The target was a PKD domain-containing protein from the archaeon Candidatus Nitrososphaera gargensis, and the sequence used may represent a single domain. The site centered on its N-terminal strand and the following loop, flanked by two other loops. The effects reported here come from computed structures and rankings, and are plausible but untested by experiment.

Target sequence: MEVISTQGTFTANVEWIPADIGQPNNFSFNFRDGDGQPVTPAYDVELLRDNQMVPGTLRESQTSLEQEYTFNEAGNYTLRIHNVQTKHPGDVINIPLQVPPE

Starting minibinder, 82 residues: NEEFEGETEEEADRRFRLLARAANDPSVQISAESLSTFLRLVARQMRRSSGRTRRRLERLREALFAYYEREHPEEFRRAMAQ

The two are predicted to dock like this:
Amino acid sequence: MEVISTQGTFTANVEWIPADIGQPNNFSFNFRDGDGQPVTPAYDVELLRDNQMVPGTLRESQTSLEQEYTFNEAGNYTLRIHNVQTKHPGDVINIPLQVPPE
Amino acid sequence: NEEFEGETEEEADRRFRLLARAANDPSVQISAESLSTFLRLVARQMRRSSGRTRRRLERLREALFAYYEREHPEEFRRAMAQ
Repeated sequence: MEVISTQGTFTANVEWIPADIGQPNNFSFNFRDGDGQPVTPAYDVELLRDNQMVPGTLRESQTSLEQEYTFNEAGNYTLRIHNVQTKHPGDVINIPLQVPPE
Repeated sequence: NEEFEGETEEEADRRFRLLARAANDPSVQISAESLSTFLRLVARQMRRSSGRTRRRLERLREALFAYYEREHPEEFRRAMAQ
């Protein structure tokens, strides 16, 4: 799933491999700049529930394209990608996640 | 105009080209929140533009509206009621 950032300066392709509650999920990230060129920026990823960061949030300042996370509760989350190394540091990606997916 | 302070003309043109690609590519997702922001940016730039540039921005605005209504109909209806 490719998503344009909130200020329109980059896109991210986000792949989610869901797992059962209590099992590790896998997330893959592929970024493209405004010209559509693949890039590997540093970035931070967090998960939010009710606008609050959940414990065990994905790693900060990553350059890895793959990350794991284990959900301990079902619910509606937001995956937030932020602090992406670009000229527009306020430009983010927010992706709603339903856990478990329907 | 506090949004996108320090943005060059080339950077703005690049953004509008990316927006046009996103609005016309069904594989790219645009959130309702982002669409509201993008429509404001296009409207602002249209006020500063004429001729061919303004016509391109008008087409982009139409594409963004179509995307908004198609992909986020409830949010679109709410936004248009204001």

In the starting model, binder helix 1 laid L18 against target I4, T9, F10 and T11, and R15 against target G8. Its E11, R14 and R21 formed salt bridges with target K87, D35 and E2, respectively. A binder loop ran along the N-terminal strand, with Q29 making backbone hydrogen bonds to target E2 and I4. From helix 2, binder F38 covered target I4, T6, Q7 and G8.

A script chose the substitutions, all in the binder. Each mutant was compared with the parent, meaning the best design up to that point.

## Mutant 1: R17K + F38N

R17K + F38N ranked far lower than the starting design, and no reliable complex was modelled. Binder R17 had only grazed target D35, and lysine preserved its charge. Replacing the broad ring of F38 with a small polar amide was the likelier cause, although the substitutions were not tested separately.

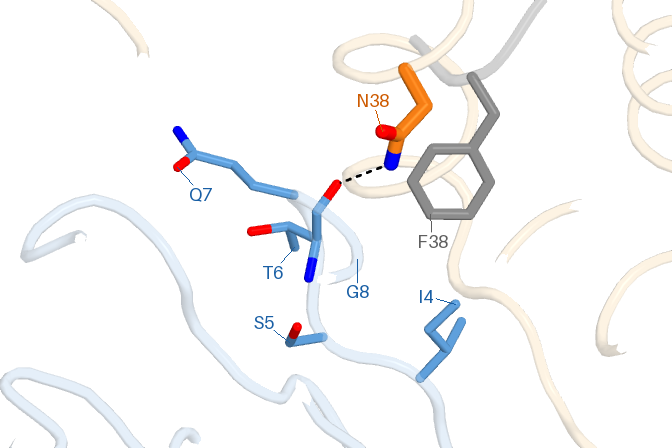
F38N beside target I4 and S5 to G8, with the old side chain in gray, the new one in orange and target residues in blue. Here and below, any dashes link polar atoms that lie close in one sampled model; the discussion ignores those that don't recur across predictions.

## Mutant 2: E11Y + S34N

E11Y + S34N was strongly disfavored by the calculation. Binder Y11 lay against target T9, K87 and H88 but gave up the salt bridge to K87, while N34 in helix 2 settled against target T6. Elsewhere, binder F4 lost target Q7 and R14 lost target G34. The new contacts apparently did not offset these losses.

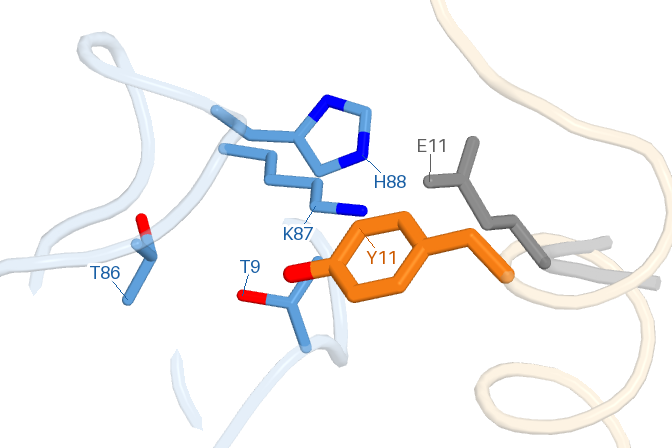
E11Y with target T9, T86, K87 and H88.

## Mutant 3: E7G + R15S

E7G + R15S was predicted to diminish binding sharply, leaving the binder's placement uncertain. Binder E7 had rested on target H88, and R15 on target G8. Glycine lacks a side chain, so the neighboring loop may have become more exposed, but a backbone surface like that of G8 needs a partner to reach it, which serine was probably too short to do.

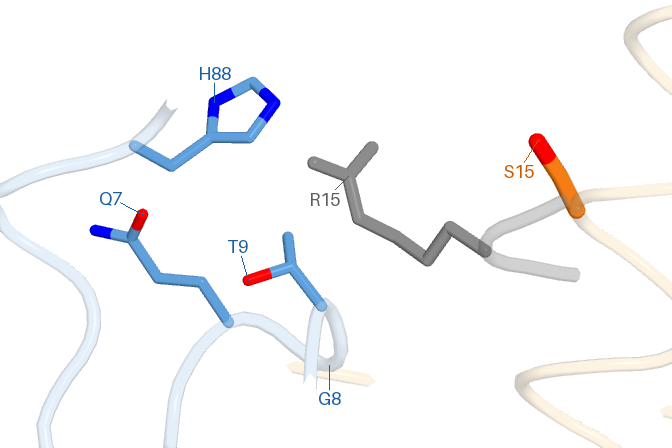
R15S, overlaid on the parent's pose, with target Q7, G8, T9 and H88.

## Mutant 4: I30L + F38Q

I30L + F38Q ranked far below the parent and gave no dependable binding mode. Both original side chains had contacted target I4, with binder I30 approaching from the loop. Leucine retained the hydrophobic character of isoleucine, so suspicion fell mainly on exchanging the flat ring of F38 for a flexible, polar glutamine.

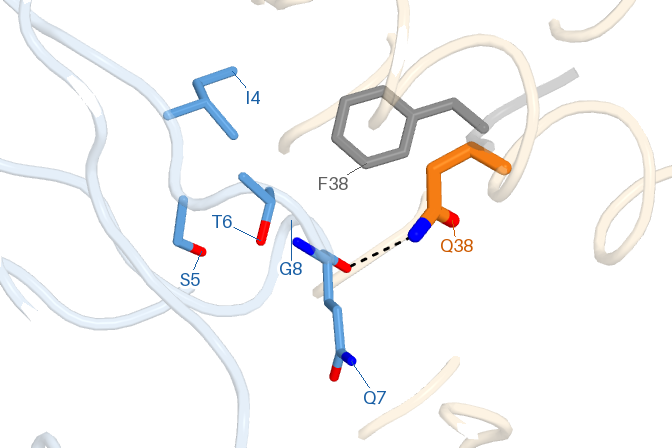
F38Q with target I4, S5, T6, Q7 and G8.

## Mutant 5: R14P + F38H

The calculation heavily disfavored R14P + F38H and could not place the binder with confidence. Proline removed the side chain that had lain on target G34 and paired with D35, and it may have distorted helix 1. Histidine kept a ring at binder position 38, but a smaller, more polar one. Either substitution could have been responsible.

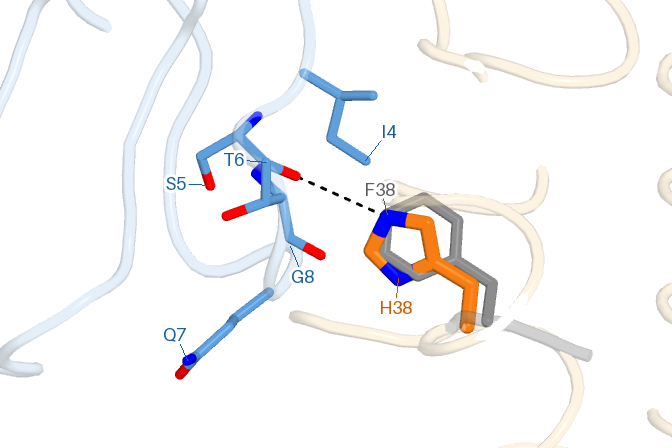
F38H with target I4, S5, T6, Q7 and G8.

## Mutant 6: F4L + S34A

F4L + S34A was predicted to boost binding and became the parent. Binder L4, in the N-terminal loop, kept the contact with target Q7 and added H88. Binder A34 sat against target T6, where serine had only brushed S5 and T6. Alanine suits a helix and may have matched the threonine methyl group better, though neither substitution was isolated. Binder A22 also gained target I4, while E7 lost target H88 and L18 lost target T9.

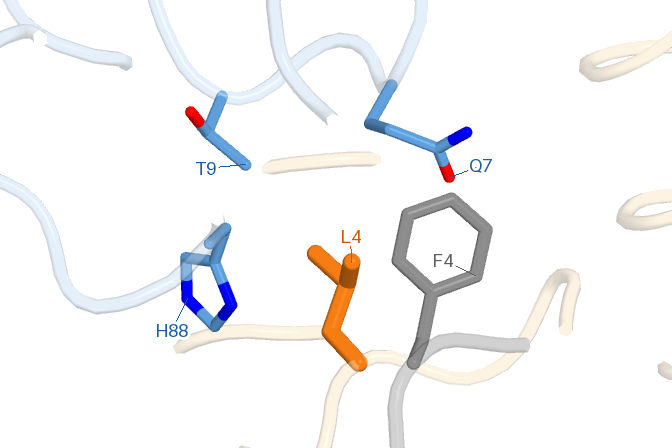
F4L with target Q7, T9 and H88.

## Mutant 7: E11D + R21M

E11D + R21M ranked lower than the new parent. Binder E11 had by then been only marginally in contact with target K87, whereas R21 still formed a salt bridge with target E2. Neither replacement held a stable contact. Losing that charge pair to a neutral methionine was the more evident cost.

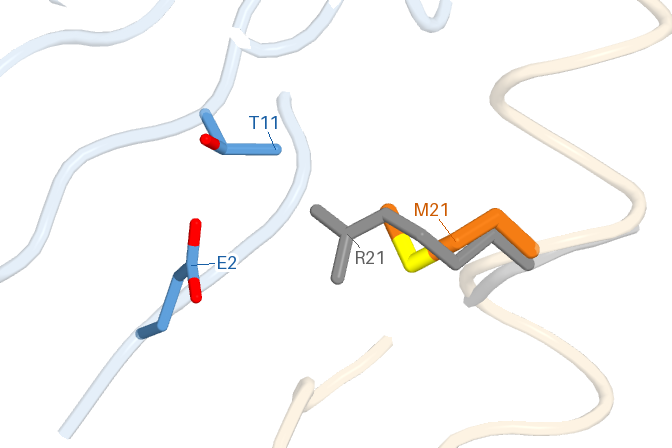
R21M with target E2 and T11.

## Mutant 8: R15A + Q29L

With R15A + Q29L, predicted binding fell steeply and no credible complex emerged. In the parent, binder R15 lay on target G8 and hydrogen-bonded to the backbone of Q7, which an alanine side chain cannot do. Binder Q29 had contacted target M1 and V3. Its hydrogen bonds to target E2 and I4 used the backbone and were in principle open to leucine, making R15A the stronger suspect.

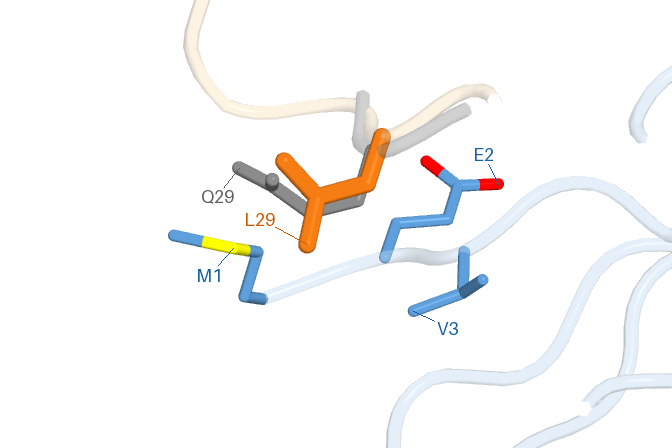
Q29L with target M1, E2 and V3.

## Mutant 9: A22L + F38G

A22L + F38G ranked far lower, with no well-defined docking. Binder A22 and F38 had both touched target I4. Glycine removed all side-chain cover from position 38 and may have weakened helix 2, while leucine may have crowded the space that alanine filled in helix 1.

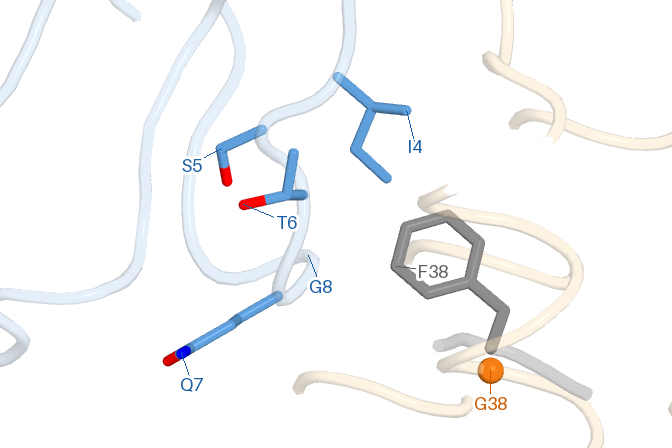
F38G with target I4, S5, T6, Q7 and G8.

## Mutant 10: A34T + F38L

A34T + F38L was strongly disfavored, although a complex was still modelled. Binder T34 remained on target T6, but L38 reached only Q7, losing I4, T6 and G8. Binder R15 gained target T9, while R14 lost target G34 and A22 lost target I4. Hydrophobicity alone seemed insufficient at position 38, and the branched threonine may have fitted helix 2 poorly.

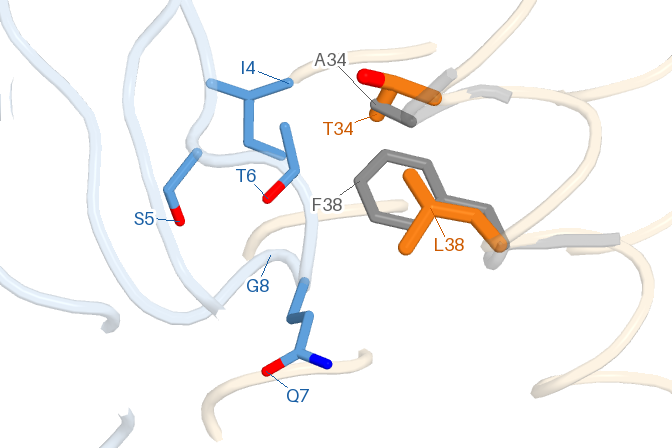
F38L + A34T with target I4, S5, T6, Q7 and G8.

## Mutant 11: L4S + R15S

L4S + R15S was predicted to diminish binding severely, and the binder's position was unresolved. Binder L4 had contacted target Q7 and H88, and R15 had engaged target G8 and the Q7 backbone. Shortening both to serine probably withdrew support from the same target loop on two sides.

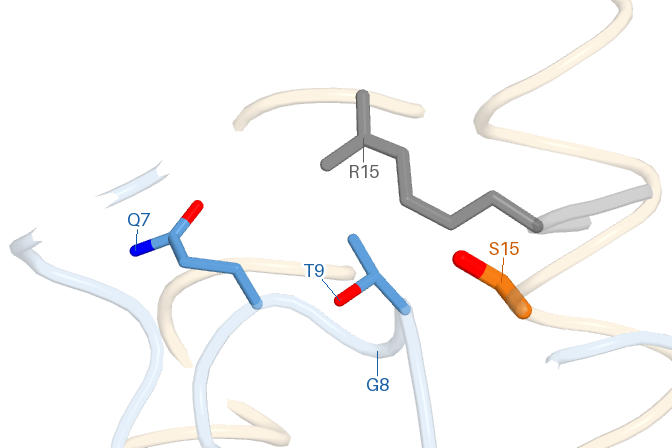
R15S, overlaid on the parent's pose, with target Q7, G8 and T9.

## Mutant 12: E2N + A22G

E2N + A22G ranked below the parent. Binder E2 had only skimmed target Q7, and asparagine made no lasting contact. Without the alanine methyl group, binder G22 scarcely reached target I4, and glycine may also have loosened helix 1. Binder S27 gained a backbone hydrogen bond to target E2, but Q29 lost target V3.

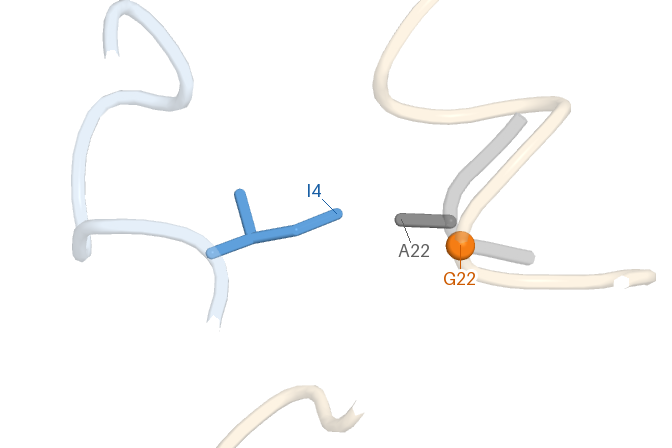
A22G with target I4.

## Mutant 13: R15T + A34Y

The calculation strongly disfavored R15T + A34Y, returning no trustworthy arrangement of the two chains. Threonine probably lacked the reach that let binder R15 cover target G8 and bond to the Q7 backbone. Tyrosine also introduced a large ring where binder A34 had fitted against target T6, so a clash may have contributed.

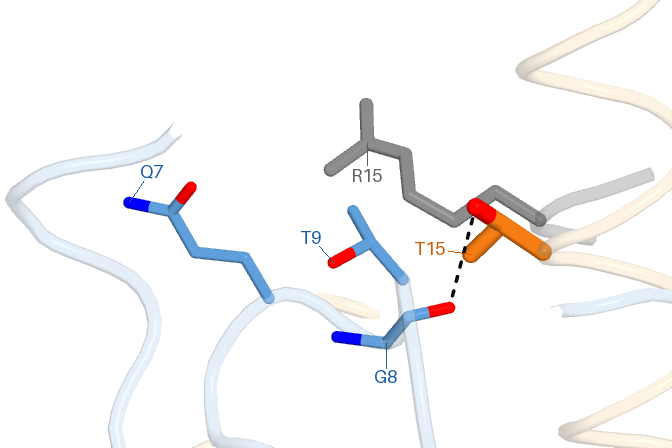
R15T with target Q7, G8 and T9.

## Mutant 14: V28I + T37I

V28I + T37I ranked higher and was carried forward as the parent. In the binder loop, I28 contacted target E2 and I4, as valine had. In helix 2, I37 rested on target T6, whereas threonine had made only glancing contact with T6 and Q7. Both substitutions added nonpolar surface while retaining a branched shape, which plausibly tightened the fit, but their shares were not separated.

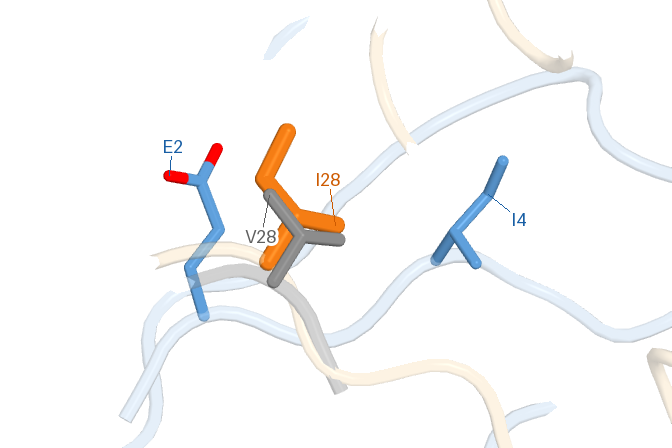
V28I with target E2 and I4.

## Mutant 15: L18A + R21F

L18A + R21F was predicted to diminish binding greatly and yielded no convincing complex. Binder L18 had spanned target I4, T9, F10 and T11, so alanine likely left a gap at the center of the interface. Binder R21, which in this parent hydrogen-bonded to the backbone of target G34, was replaced by a side chain unable to donate that bond.

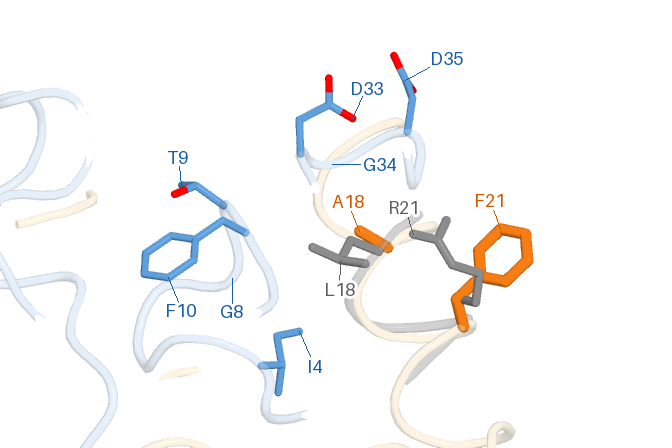
L18A + R21F, overlaid on the parent's pose, with target I4, G8 to F10 and D33 to D35.

## Mutant 16: S36K + F38L

S36K + F38L was disfavored relative to the parent. Binder position 36, in helix 2, had no persistent target contact as either residue. Binder L38 kept target T6 and Q7 but lost I4 and G8, and both A22 and I28 also parted from target I4. As in mutant 10, leucine appeared unable to replace the ring's breadth.

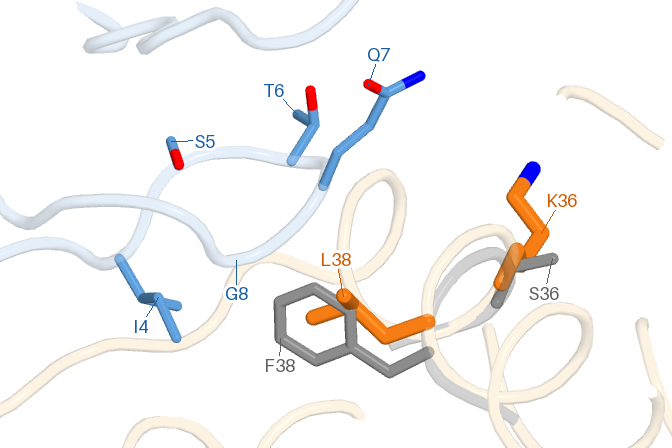
F38L + S36K with target I4, S5, T6, Q7 and G8.

## Mutant 17: R15L + I30W

R15L + I30W ranked far lower, and no reliable pose was found. Binder R15 had lain on target G8, and leucine offered bulk without arginine's length or polar tip. Tryptophan may also have been too large where binder I30 met target I4, so the cause remained ambiguous.

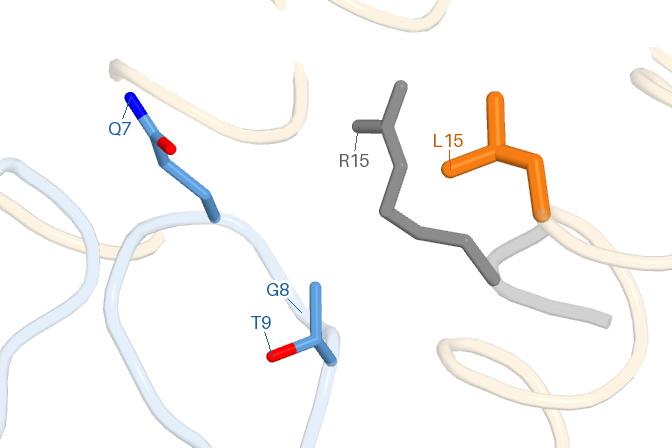
R15L, overlaid on the parent's pose, with target Q7, G8 and T9.

## Mutant 18: L19I + E62R

L19I + E62R was favored by the calculation and was retained. In helix 1, binder L19 had contacted target G8, whereas I19 only grazed target I4 and G8. Position 62, in binder helix 3, stayed out of steady contact as either residue. These contacts did not explain the improvement.

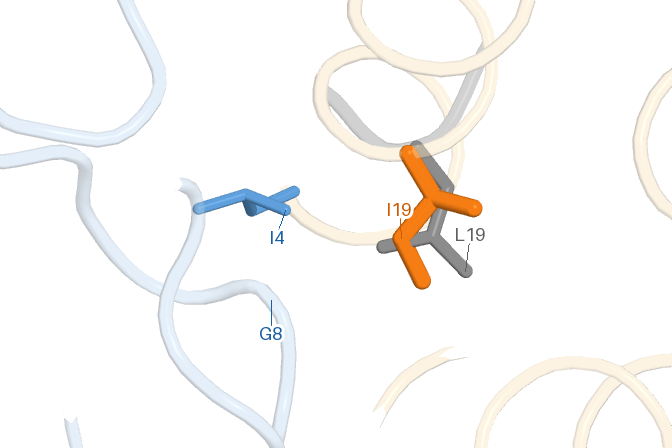
L19I with target I4 and G8.

## Final design

Mutant 18 was the best design overall, carrying F4L + L19I + V28I + S34A + T37I + E62R. It ranked far above the start, and its interface was predicted with confidence.

Final sequence: NEELEGETEEEADRRFRLIARAANDPSIQISAEALSIFLRLVARQMRRSSGRTRRRLERLRRALFAYYEREHPEEFRRAMAQ

In this model, binder R17 joined R14 in forming salt bridges with target D35, and binder E33 contacted target T6 and hydrogen-bonded to N94.

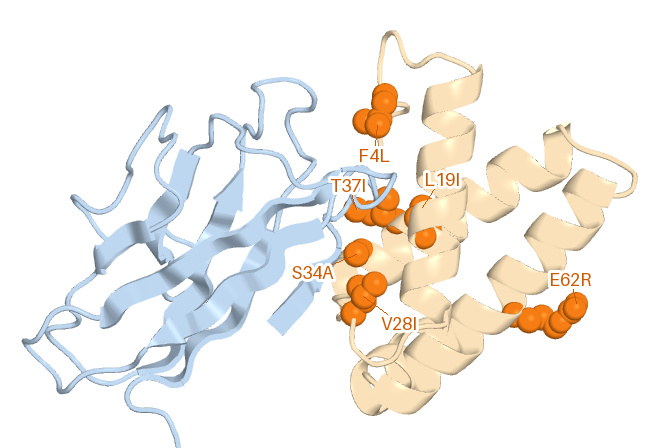
The final complex, with the target in pale blue, the binder in pale orange and side chains that differ from the start as orange spheres.

## What the predictions favored

The predictions favored close nonpolar packing around target I4, supplied by binder L18, A22, I28, I30 and F38, alongside backbone pairing between binder Q29 and target E2 and I4. Target T6 was best served by a small alanine at binder position 34 and an isoleucine at 37, and target Q7 and H88 by a leucine at 4.

Two binder residues stood out at the target's Q7 and G8 loop. Position 38 appeared to need a broad, hydrophobic aromatic ring, and position 15 a long arginine able to lie over G8 and hydrogen-bond to the Q7 backbone. Every mutant that replaced either ranked lower. At the interface edge, the higher-ranked designs kept arginines at 14 and 17, near the acidic target D35, and at 21.

The calculation argued against shrinking L18, adding bulk at 22, 30 or 34, and placing glycine or proline in the contacting helices. Because substitutions were always made in pairs, these preferences remained inferences, best supported at positions 15 and 38.